Variants of an antibody Fv against a bacterial ATP-binding protein

Target, a bacterial ATP-binding protein or one domain of it: MDIRIGVSDTPKEITVELSDKTDLKKLKKDIDSALSQETTLFWFTDTKGRQVGIPTNKIAYVDIGAAGSGNPVGFS

Starting Fv: VH: EVQLVQSGAEVKKPGESLKISCKGSGYTFTHHSFAWVRQMPGKGLEWMGMIISSIDWERYSPSFQGQVTISADKSITTAYLQWSSLKASDTAMYYCARTDLMRGRSLAYWGQGTLVTVSS VL: DIVMTQTPLSSPVTLGQPASISCRSSQSLLDSDGITYLSWLQQRPGQPPRLLIYKASNRASGVPDRFSGSGAGTDFTLKISRVEAEDVGVYYCMQSIRRRRTFGGGTKVEIK

This is the structural model for those sequences.
Amino acid sequence: MDIRIGVSDTPKEITVELSDKTDLKKLKKDIDSALSQETTLFWFTDTKGRQVGIPTNKIAYVDIGAAGSGNPVGFS
Amino acid sequence: EVQLVQSGAEVKKPGESLKISCKGSGYTFTHHSFAWVRQMPGKGLEWMGMIISSIDWERYSPSFQGQVTISADKSITTAYLQWSSLKASDTAMYYCARTDLMRGRSLAYWGQGTLVTVSS
Amino acid sequence: DIVMTQTPLSSPVTLGQPASISCRSSQSLLDSDGITYLSWLQQRPGQPPRLLIYKASNRASGVPDRFSGSGAGTDFTLKISRVEAEDVGVYYCMQSIRRRRTFGGGTKVEIK
């Protein structure tokens, strides 16, 4: 599934591919904790084992793709 | 065009609950954060708190923490401000505002305001 | 929280003359990304606030060029080069370097 992250004052959206087995409840809880505790970076690990670090103070939104991709045909 | 339309004026008694709304249109609702701002009669602007609607994450000013609840309903593109028990000191104009991702997190768009009057 | 201090509290101005409003923050508003997180709002009588200036000096869309913002670090100024009747209202500075925003106390601009 794809996670899309908006970064403040940055025109490009960051896309991270996560396993379809990802525990979304835990992921949301981890993001909430990082924002609330004002950690410096929040880390995603993609399906290829690559790590993507995003400054927590610049996270503007996090979109989780519908049905594993967020690529619904009827929306384009 | 981006629009923020707030619910109508309210006249309430102390101890009553209230939920006021801010409906957004003309943009992707989940890609923005929303703030609530209080203006007491004849006074300046007070930032109450915000929500990042995509993840339902809220941040409150210390003065408002535990006093109000900010929430959002993504399915109807609406943000909310809620009191469980109103006080006379809650009498004020309440504005919703939306941040802009490319303008230094400024409050770029504003609703028309909701006047809340709490009196016995 | 970052304290925002505005002066003067009231600025009576003759129509067509300049006005200058000062805002001082208790901490620098320049972040490591090179952005200064200072904005100015205008509130006309009976109206909601309106964004005038963002990132210290950028005019928002539809804002006349008689409005200009300047300053850096902790000291900022909003100038109106020639005050018009429609400029009557209260002006607020706001910091957004933190998620918990704070406003200045406001400066009332009025025609004398």
């Amino acid at each position: 599934m794809d996670i899309r992250i908006g970064v403040s004052d940055t025109p490009k959206e960051i896309t991270v591919e996560l396993s379809d087995k990802t525990d979304l409840k835990k992921l949301k809880k981890d993001i909430d904790s990082a924002l609330s505790q004002e950690t410096t970076l929040f880390w995603f690990t993609d399906t290829k084992g690559r790590q993507v670090g995003i400054p927590t103070n610049k996270i503007a939104y996090v979109d989780i793709g519908a049905a594993g991709s967020g690529n619904p045909v009827g929306f384009s | 065009e981006v629009q923020l339309v707030q619910s109508g004026a309210e006249v309430k008694k102390p101890g009553e609950s209230l939920k006021i709304s801010c409906k957004g249109s003309g943009y992707t609702f989940t890609h923005h954060s929303f703030a609530w701002v209080r203006q007491m009669p004849g006074k300046g602007l007070e930032w109450m708190g915000m929500i990042i609607s995509s993840i339902d994450w809220e941040r409150y000013s210390p003065s408002f923490q535990g006093q109000v609840t900010i929430s959002a309903d993504k399915s109807i593109t609406t943000a909310y401000l809620q009191w469980s028990s109103l006080k006379a000191s809650d009498t004020a104009m309440y504005y919703c505002a939306r941040t802009d991702l490319m303008r230094g997190r400024s409050l770029a768009y504003w609703g028309q305001g909701t006047l809340v009057t709490v009196s016995s | 929280d970052i304290v925002m201090t505005q002066t003067p509290l009231s600025s009576p101005v003759t129509l067509g003359q300049p006005a200058s409003i000062s805002c001082r923050s208790s901490q620098s508003l320049l972040d490591s990304d090179g952005i200064t997180y200072l904005s100015w709002l205008q509130q006309r009588p009976g109206q909601p606030p309106r964004l005038l200036i963002y990132k210290a000096s950028n005019r928002a869309s539809g804002v006349p060029d008689r409005f200009s913002g300047s300053g850096a670090g902790t000291d900022f100024t909003l100038k109106i080069s020639r005050v018009e009747a429609e400029d009557v209202g209260v002006y607020y500075c706001m910091q957004s370097i933190r998620r918990r925003r704070t406003f200045g106390g406001g400066t009332k601009v009025e025609i004398k």

The site spans a target helix carrying K28, D32 and L35, a strand around Y61, and a loop from S8 to P11. The heavy chain (HC) meets all of these, while the light chain (LC) reaches D9 and the stretch from T56 to I59. Binder residues carry an HC or LC prefix, unprefixed residues belong to the target, and numbering is sequential along each chain. All structures and binding outcomes here are computed predictions, not measurements. Each step mutates the template, the best design so far, initially the starting Fv.

The first step, HC H31→L, replaces a histidine that rests against Y61 and hydrogen-bonds to D63. Predicted affinity falls sharply, and the mutation is dropped. No reliable pose emerges, but leucine's inability to hydrogen-bond through its side chain is a likely cause.

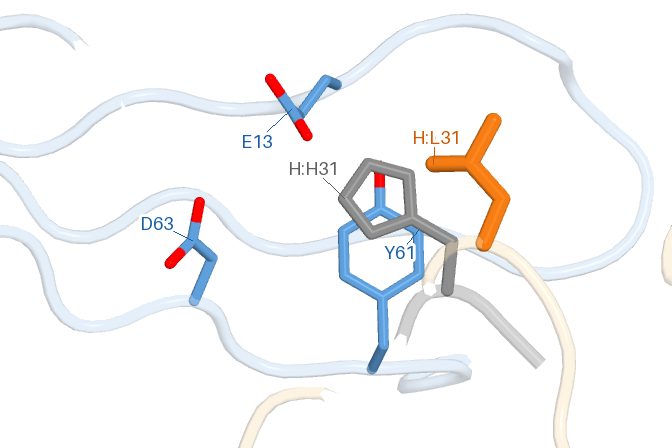
HC H31→L beside target E13, Y61 and D63, with the old side chain gray, the new one orange and target residues blue. Here and below, any dashes link polar atoms that lie close in one sampled model; the description keeps to bonds found in a majority of the models.

HC S54→N/LC Y37→F changes a serine that contacts Y61 and bonds to the V62 backbone, together with a tyrosine that grazes D9. The pair greatly underperforms in silico and is discarded. The complex cannot be modelled with confidence, and neither mutation can be blamed alone.

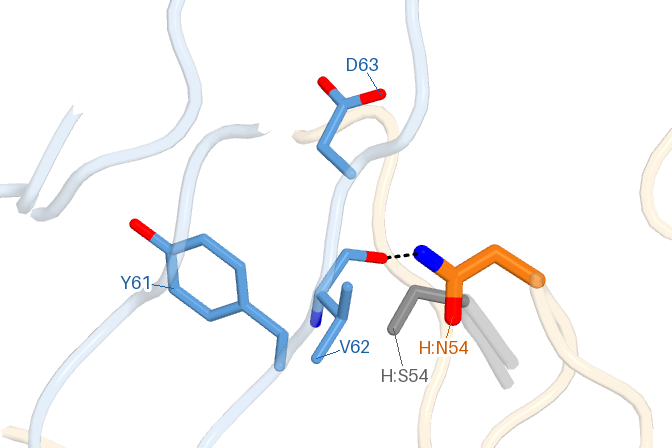
HC S54→N with target Y61, V62 and D63.

In HC M102→N, the outgoing methionine lies along D9, T10 and P11. Predicted affinity falls, so methionine stays. Asparagine only brushes D9 and T10, suggesting that it is too short to cover this loop.

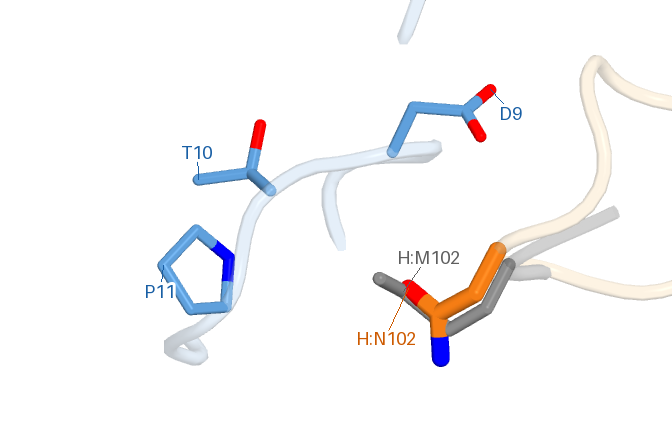
HC M102→N beside target D9, T10 and P11.

LC R99→T removes an arginine that hydrogen-bonds to the backbone of T56 and I59. The variant underperforms the template by a wide margin in silico and is set aside. Its placement is uncertain, though threonine probably cannot reach the backbone groups that arginine engages.

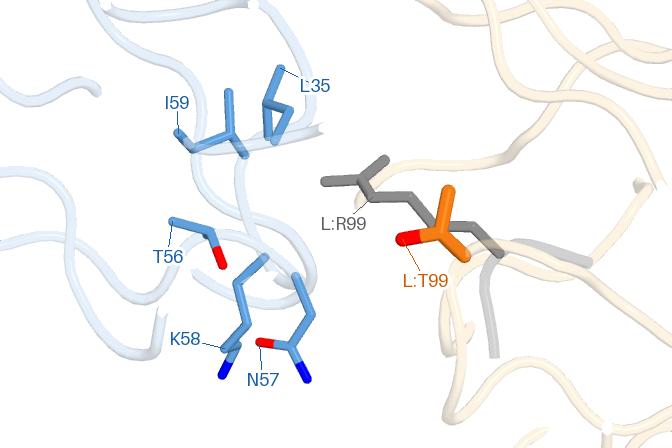
LC R99→T with target L35 and T56 through I59.

LC D31→L alters an aspartate in marginal contact with N57. Predicted affinity rises, and this variant becomes the template. Leucine touches N57 just as lightly, so the contacts do not explain the gain.

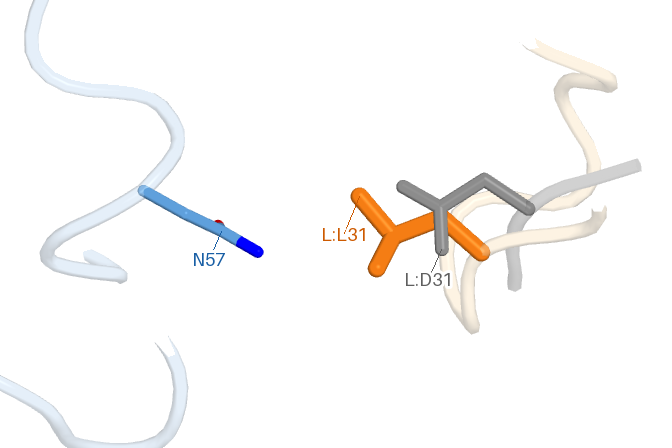
LC D31→L near target N57.

HC D56→G changes a CDR-H2 residue that has no persistent contact with the target. A steep fall in predicted affinity follows, and aspartate is retained. There is no dependable pose to inspect. Glycine may loosen the loop that presents HC I55 and HC W57 to the target helix.

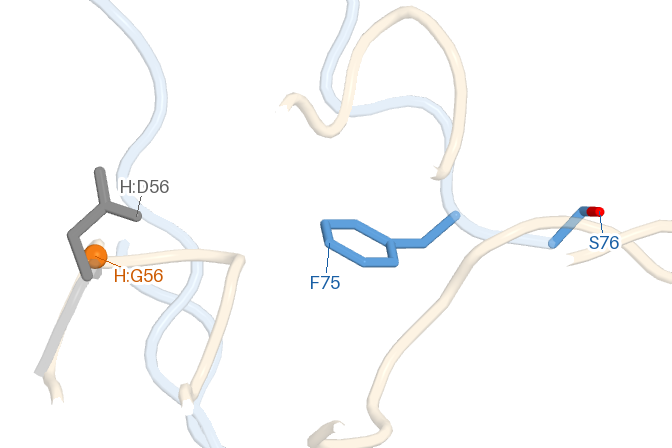
HC D56→G with target F75 and S76.

HC G104→K adds a side chain to a CDR-H3 glycine whose backbone bonds to D9. It underperforms severely in silico and is not kept. No convincing complex is obtained. Although lysine complements the charge of D9, this position may need glycine's small size or backbone freedom.

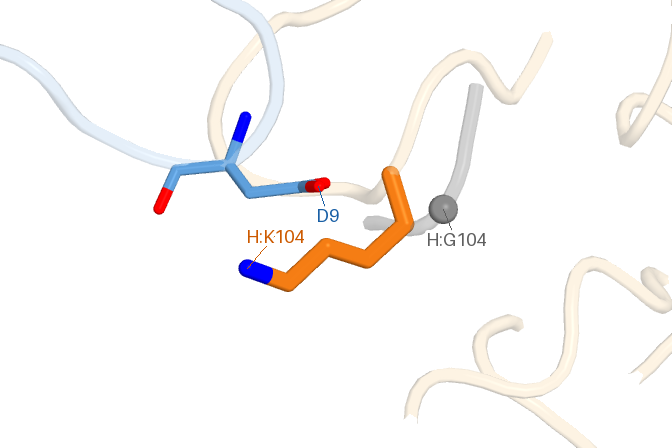
HC G104→K beside target D9.

HC L101→N replaces a leucine that sits against A60 and Y61 and shares a main-chain hydrogen bond with D9. The variant outperforms the template in silico and takes its place. Asparagine keeps that bond and contacts S8 and A60, while the bonds from the HC R103 backbone to D9 and from LC R99 to the L35 backbone disappear. A compact polar group may suit the surroundings of S8 better than leucine does.

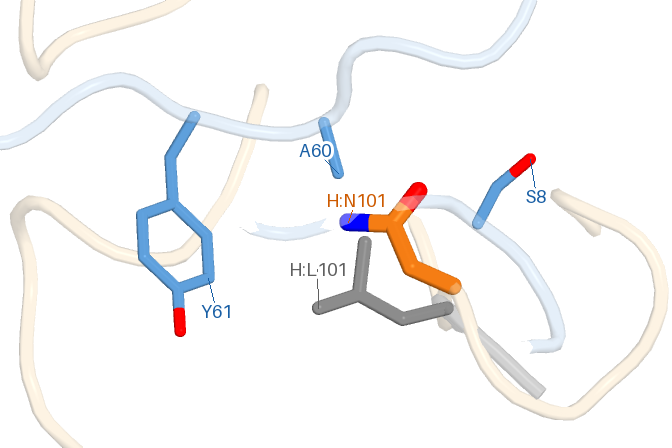
HC L101→N among target S8, A60 and Y61.

HC M102→F/LC L31→D exchanges the methionine covering D9, T10 and P11 and reverts the leucine that skims N57. Predicted affinity falls, and neither mutation is adopted. Phenylalanine covers the same loop residues, the aspartate hydrogen-bonds to N57, and LC R99 gains packing against N57. These contacts do not account for the loss. Undoing the earlier gain at LC position 31 may contribute, leaving the effect of phenylalanine unresolved.

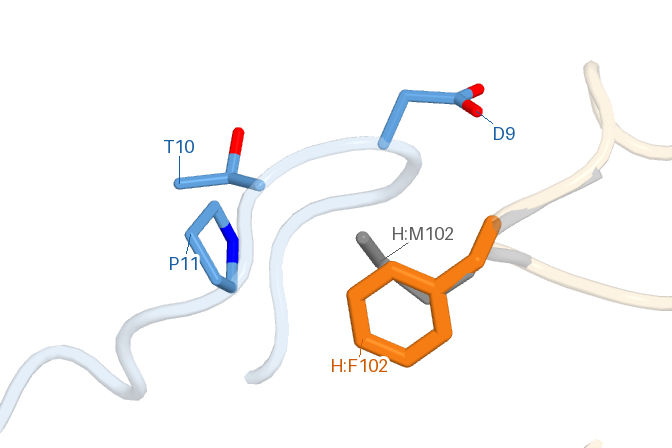
HC M102→F with target D9, T10 and P11.

LC R99→K substitutes another positive residue for the arginine bonded to the T56 and I59 backbone. Lysine underperforms in silico, so arginine remains. The new residue lies against E38 and bonds to it through its own backbone, while HC I52 gains contact with Y61 and HC I55 with K28. Taken with the threonine result, this suggests that arginine's reach and branched hydrogen-bonding head matter beyond charge alone.

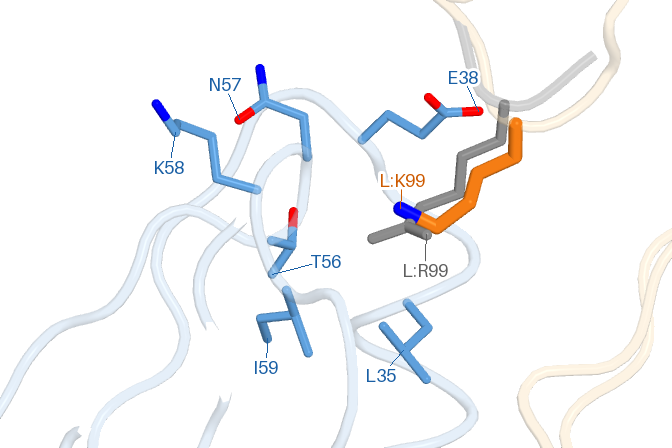
LC R99→K with target L35, E38 and T56 through I59.

HC I52→L/HC S53→I changes an isoleucine loosely touching L35, I59, A60 and Y61, and a serine with no lasting target contact. Predicted affinity rises, and both mutations enter the template. Leucine settles against L35, whereas the new isoleucine still lacks a steady partner. Elsewhere, HC T28 and HC H31 now meet P72, and HC S54 forms a main-chain hydrogen bond with F75. Closer nonpolar packing and engagement of the target's C-terminal tail plausibly explain the gain, which belongs to the pair jointly.

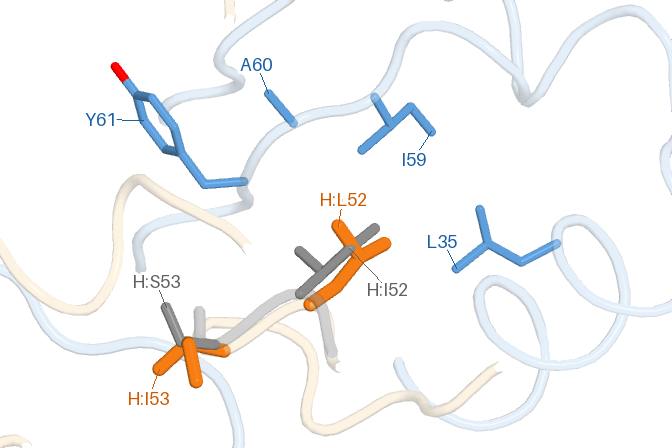
HC I52→L/HC S53→I with target L35, I59, A60 and Y61.

HC N101→K replaces the asparagine that contacts S8 and A60 and pairs with the D9 backbone. This variant underperforms in silico, leaving the template as it is. Lysine preserves the D9 bond and A60 contact and adds bonds to the V7 and T10 backbone. HC I55 also meets F75, and LC Y37 bonds to D9. However, HC L52 loses its packing with L35, as does HC I55 with I31 and L35. Accommodating the long side chain may cost more at the helix than the new bonds return.

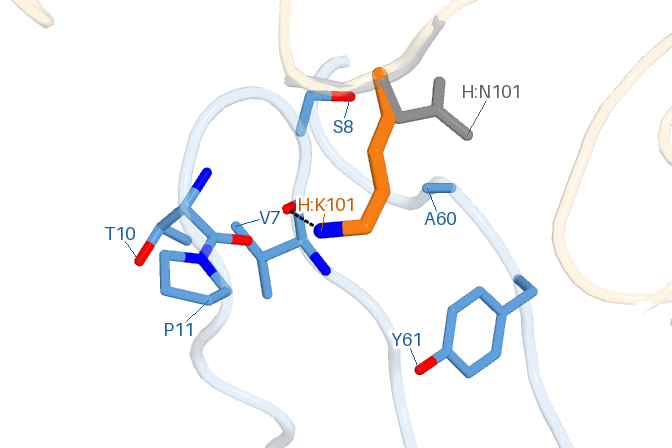
HC N101→K among target V7, S8, T10 and A60.

HC H31→N/HC R105→G removes a histidine that contacts Y61 and P72 and bonds to D63, along with an arginine that lies against S8 and bonds to the N57 backbone. Predicted affinity falls far below that of the template, which is kept. Asparagine retains only the Y61 contact, and glycine makes no stable contact. The HC T28 contact with P72, the HC S54 bond to F75 and the HC I55 contact with I31 also vanish. LC Y37 gains a bond to D9, but LC D33 comes close to that same like-charged residue. The disruption appears widespread and cannot be assigned to either mutation.

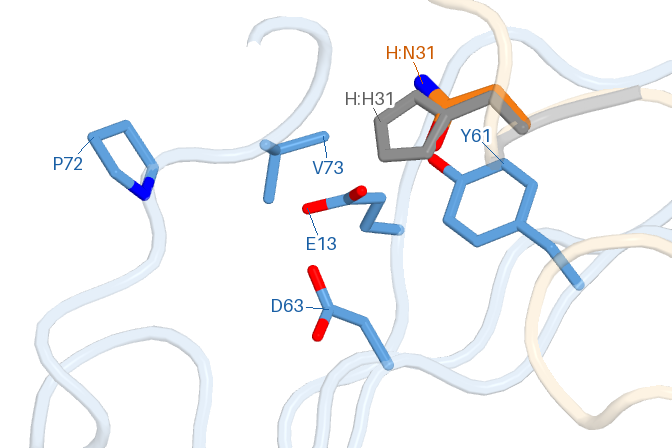
HC H31→N with target Y61, D63 and P72.

HC N101→H/LC L31→D again changes the asparagine engaging S8, A60 and the D9 backbone, and the leucine grazing N57. Predicted affinity is essentially unchanged, and the template stands. Histidine keeps asparagine's contacts and adds a hydrogen bond to S8, aspartate only skims N57, and HC T28 and HC H31 lose P72. Histidine may offset a cost of the reversion, but it is not tested alone.

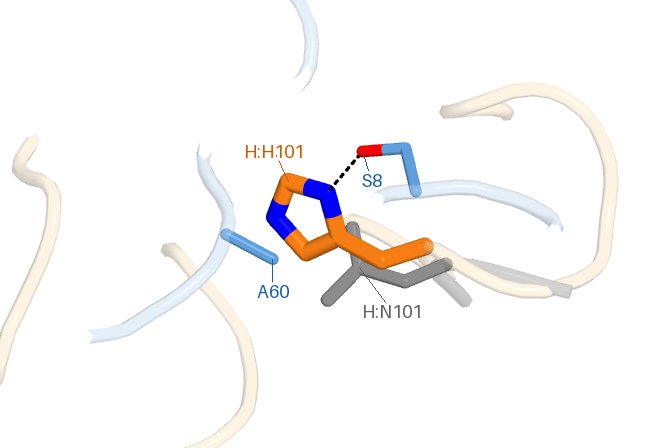
HC N101→H beside target S8 and A60.

LC D33→W replaces an aspartate that forms a salt bridge with K58. The variant underperforms heavily in silico and is rejected. Tryptophan leans against K58 and LC Y37 bonds to D9, but HC T28 and HC H31 lose P72, and HC L52 loses L35. Aromatic packing apparently cannot replace the charge pair, and the added bulk may shift the Fv.

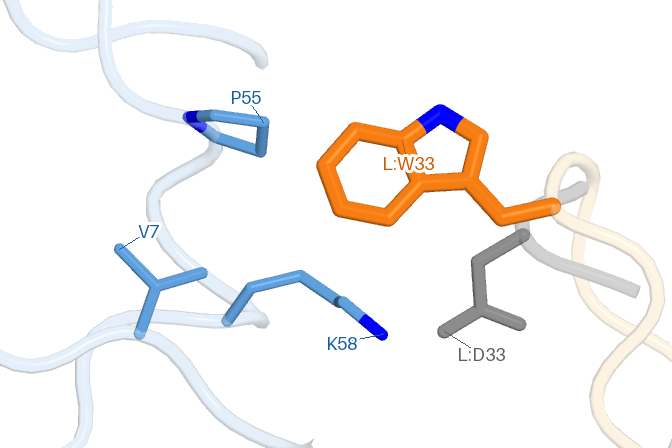
LC D33→W with target V7, P55 and K58.

The best design overall carries HC I52→L/HC S53→I/HC L101→N/LC D31→L. It far outperforms the starting Fv in silico, and its interface is predicted with confidence.

Final Fv: VH: EVQLVQSGAEVKKPGESLKISCKGSGYTFTHHSFAWVRQMPGKGLEWMGMILISIDWERYSPSFQGQVTISADKSITTAYLQWSSLKASDTAMYYCARTDNMRGRSLAYWGQGTLVTVSS VL: DIVMTQTPLSSPVTLGQPASISCRSSQSLLLSDGITYLSWLQQRPGQPPRLLIYKASNRASGVPDRFSGSGAGTDFTLKISRVEAEDVGVYYCMQSIRRRRTFGGGTKVEIK

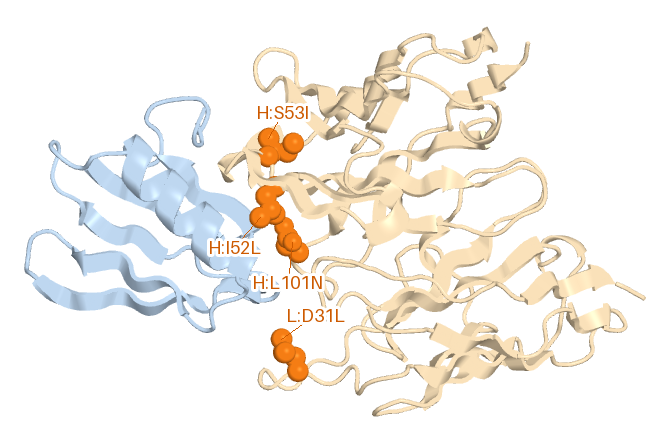
The final complex, with the target pale blue, the binder pale orange and side chains that differ from the start shown as orange spheres.

Along the target helix and strand, the predictions favor nonpolar packing edged by hydrogen bonds. HC L52, HC I55 and HC W57 gather around L35, with HC I53 accompanying them in the loop. HC H31 and HC S54 meet Y61, bond to D63 and the V62 backbone respectively, and engage the tail at P72 and F75. At the S8 to P11 loop, the preferred arrangement is a neutral polar residue at HC position 101 (asparagine, possibly histidine), a long nonpolar methionine at HC position 102 and glycine at HC position 104, with HC R105 alongside.

The models also favor charge pairing, with LC D33 facing K58, LC K55 facing D9 and HC R59 facing E38. They prefer arginine at LC position 99 for the backbone from T56 to I59, and leucine over aspartate at LC position 31. They argue against leucine at HC position 31, glycine at HC position 56, lysine at HC positions 101 and 104, shorter polar residues at HC position 102 or LC position 99, and trading the K58 salt bridge for aromatic bulk.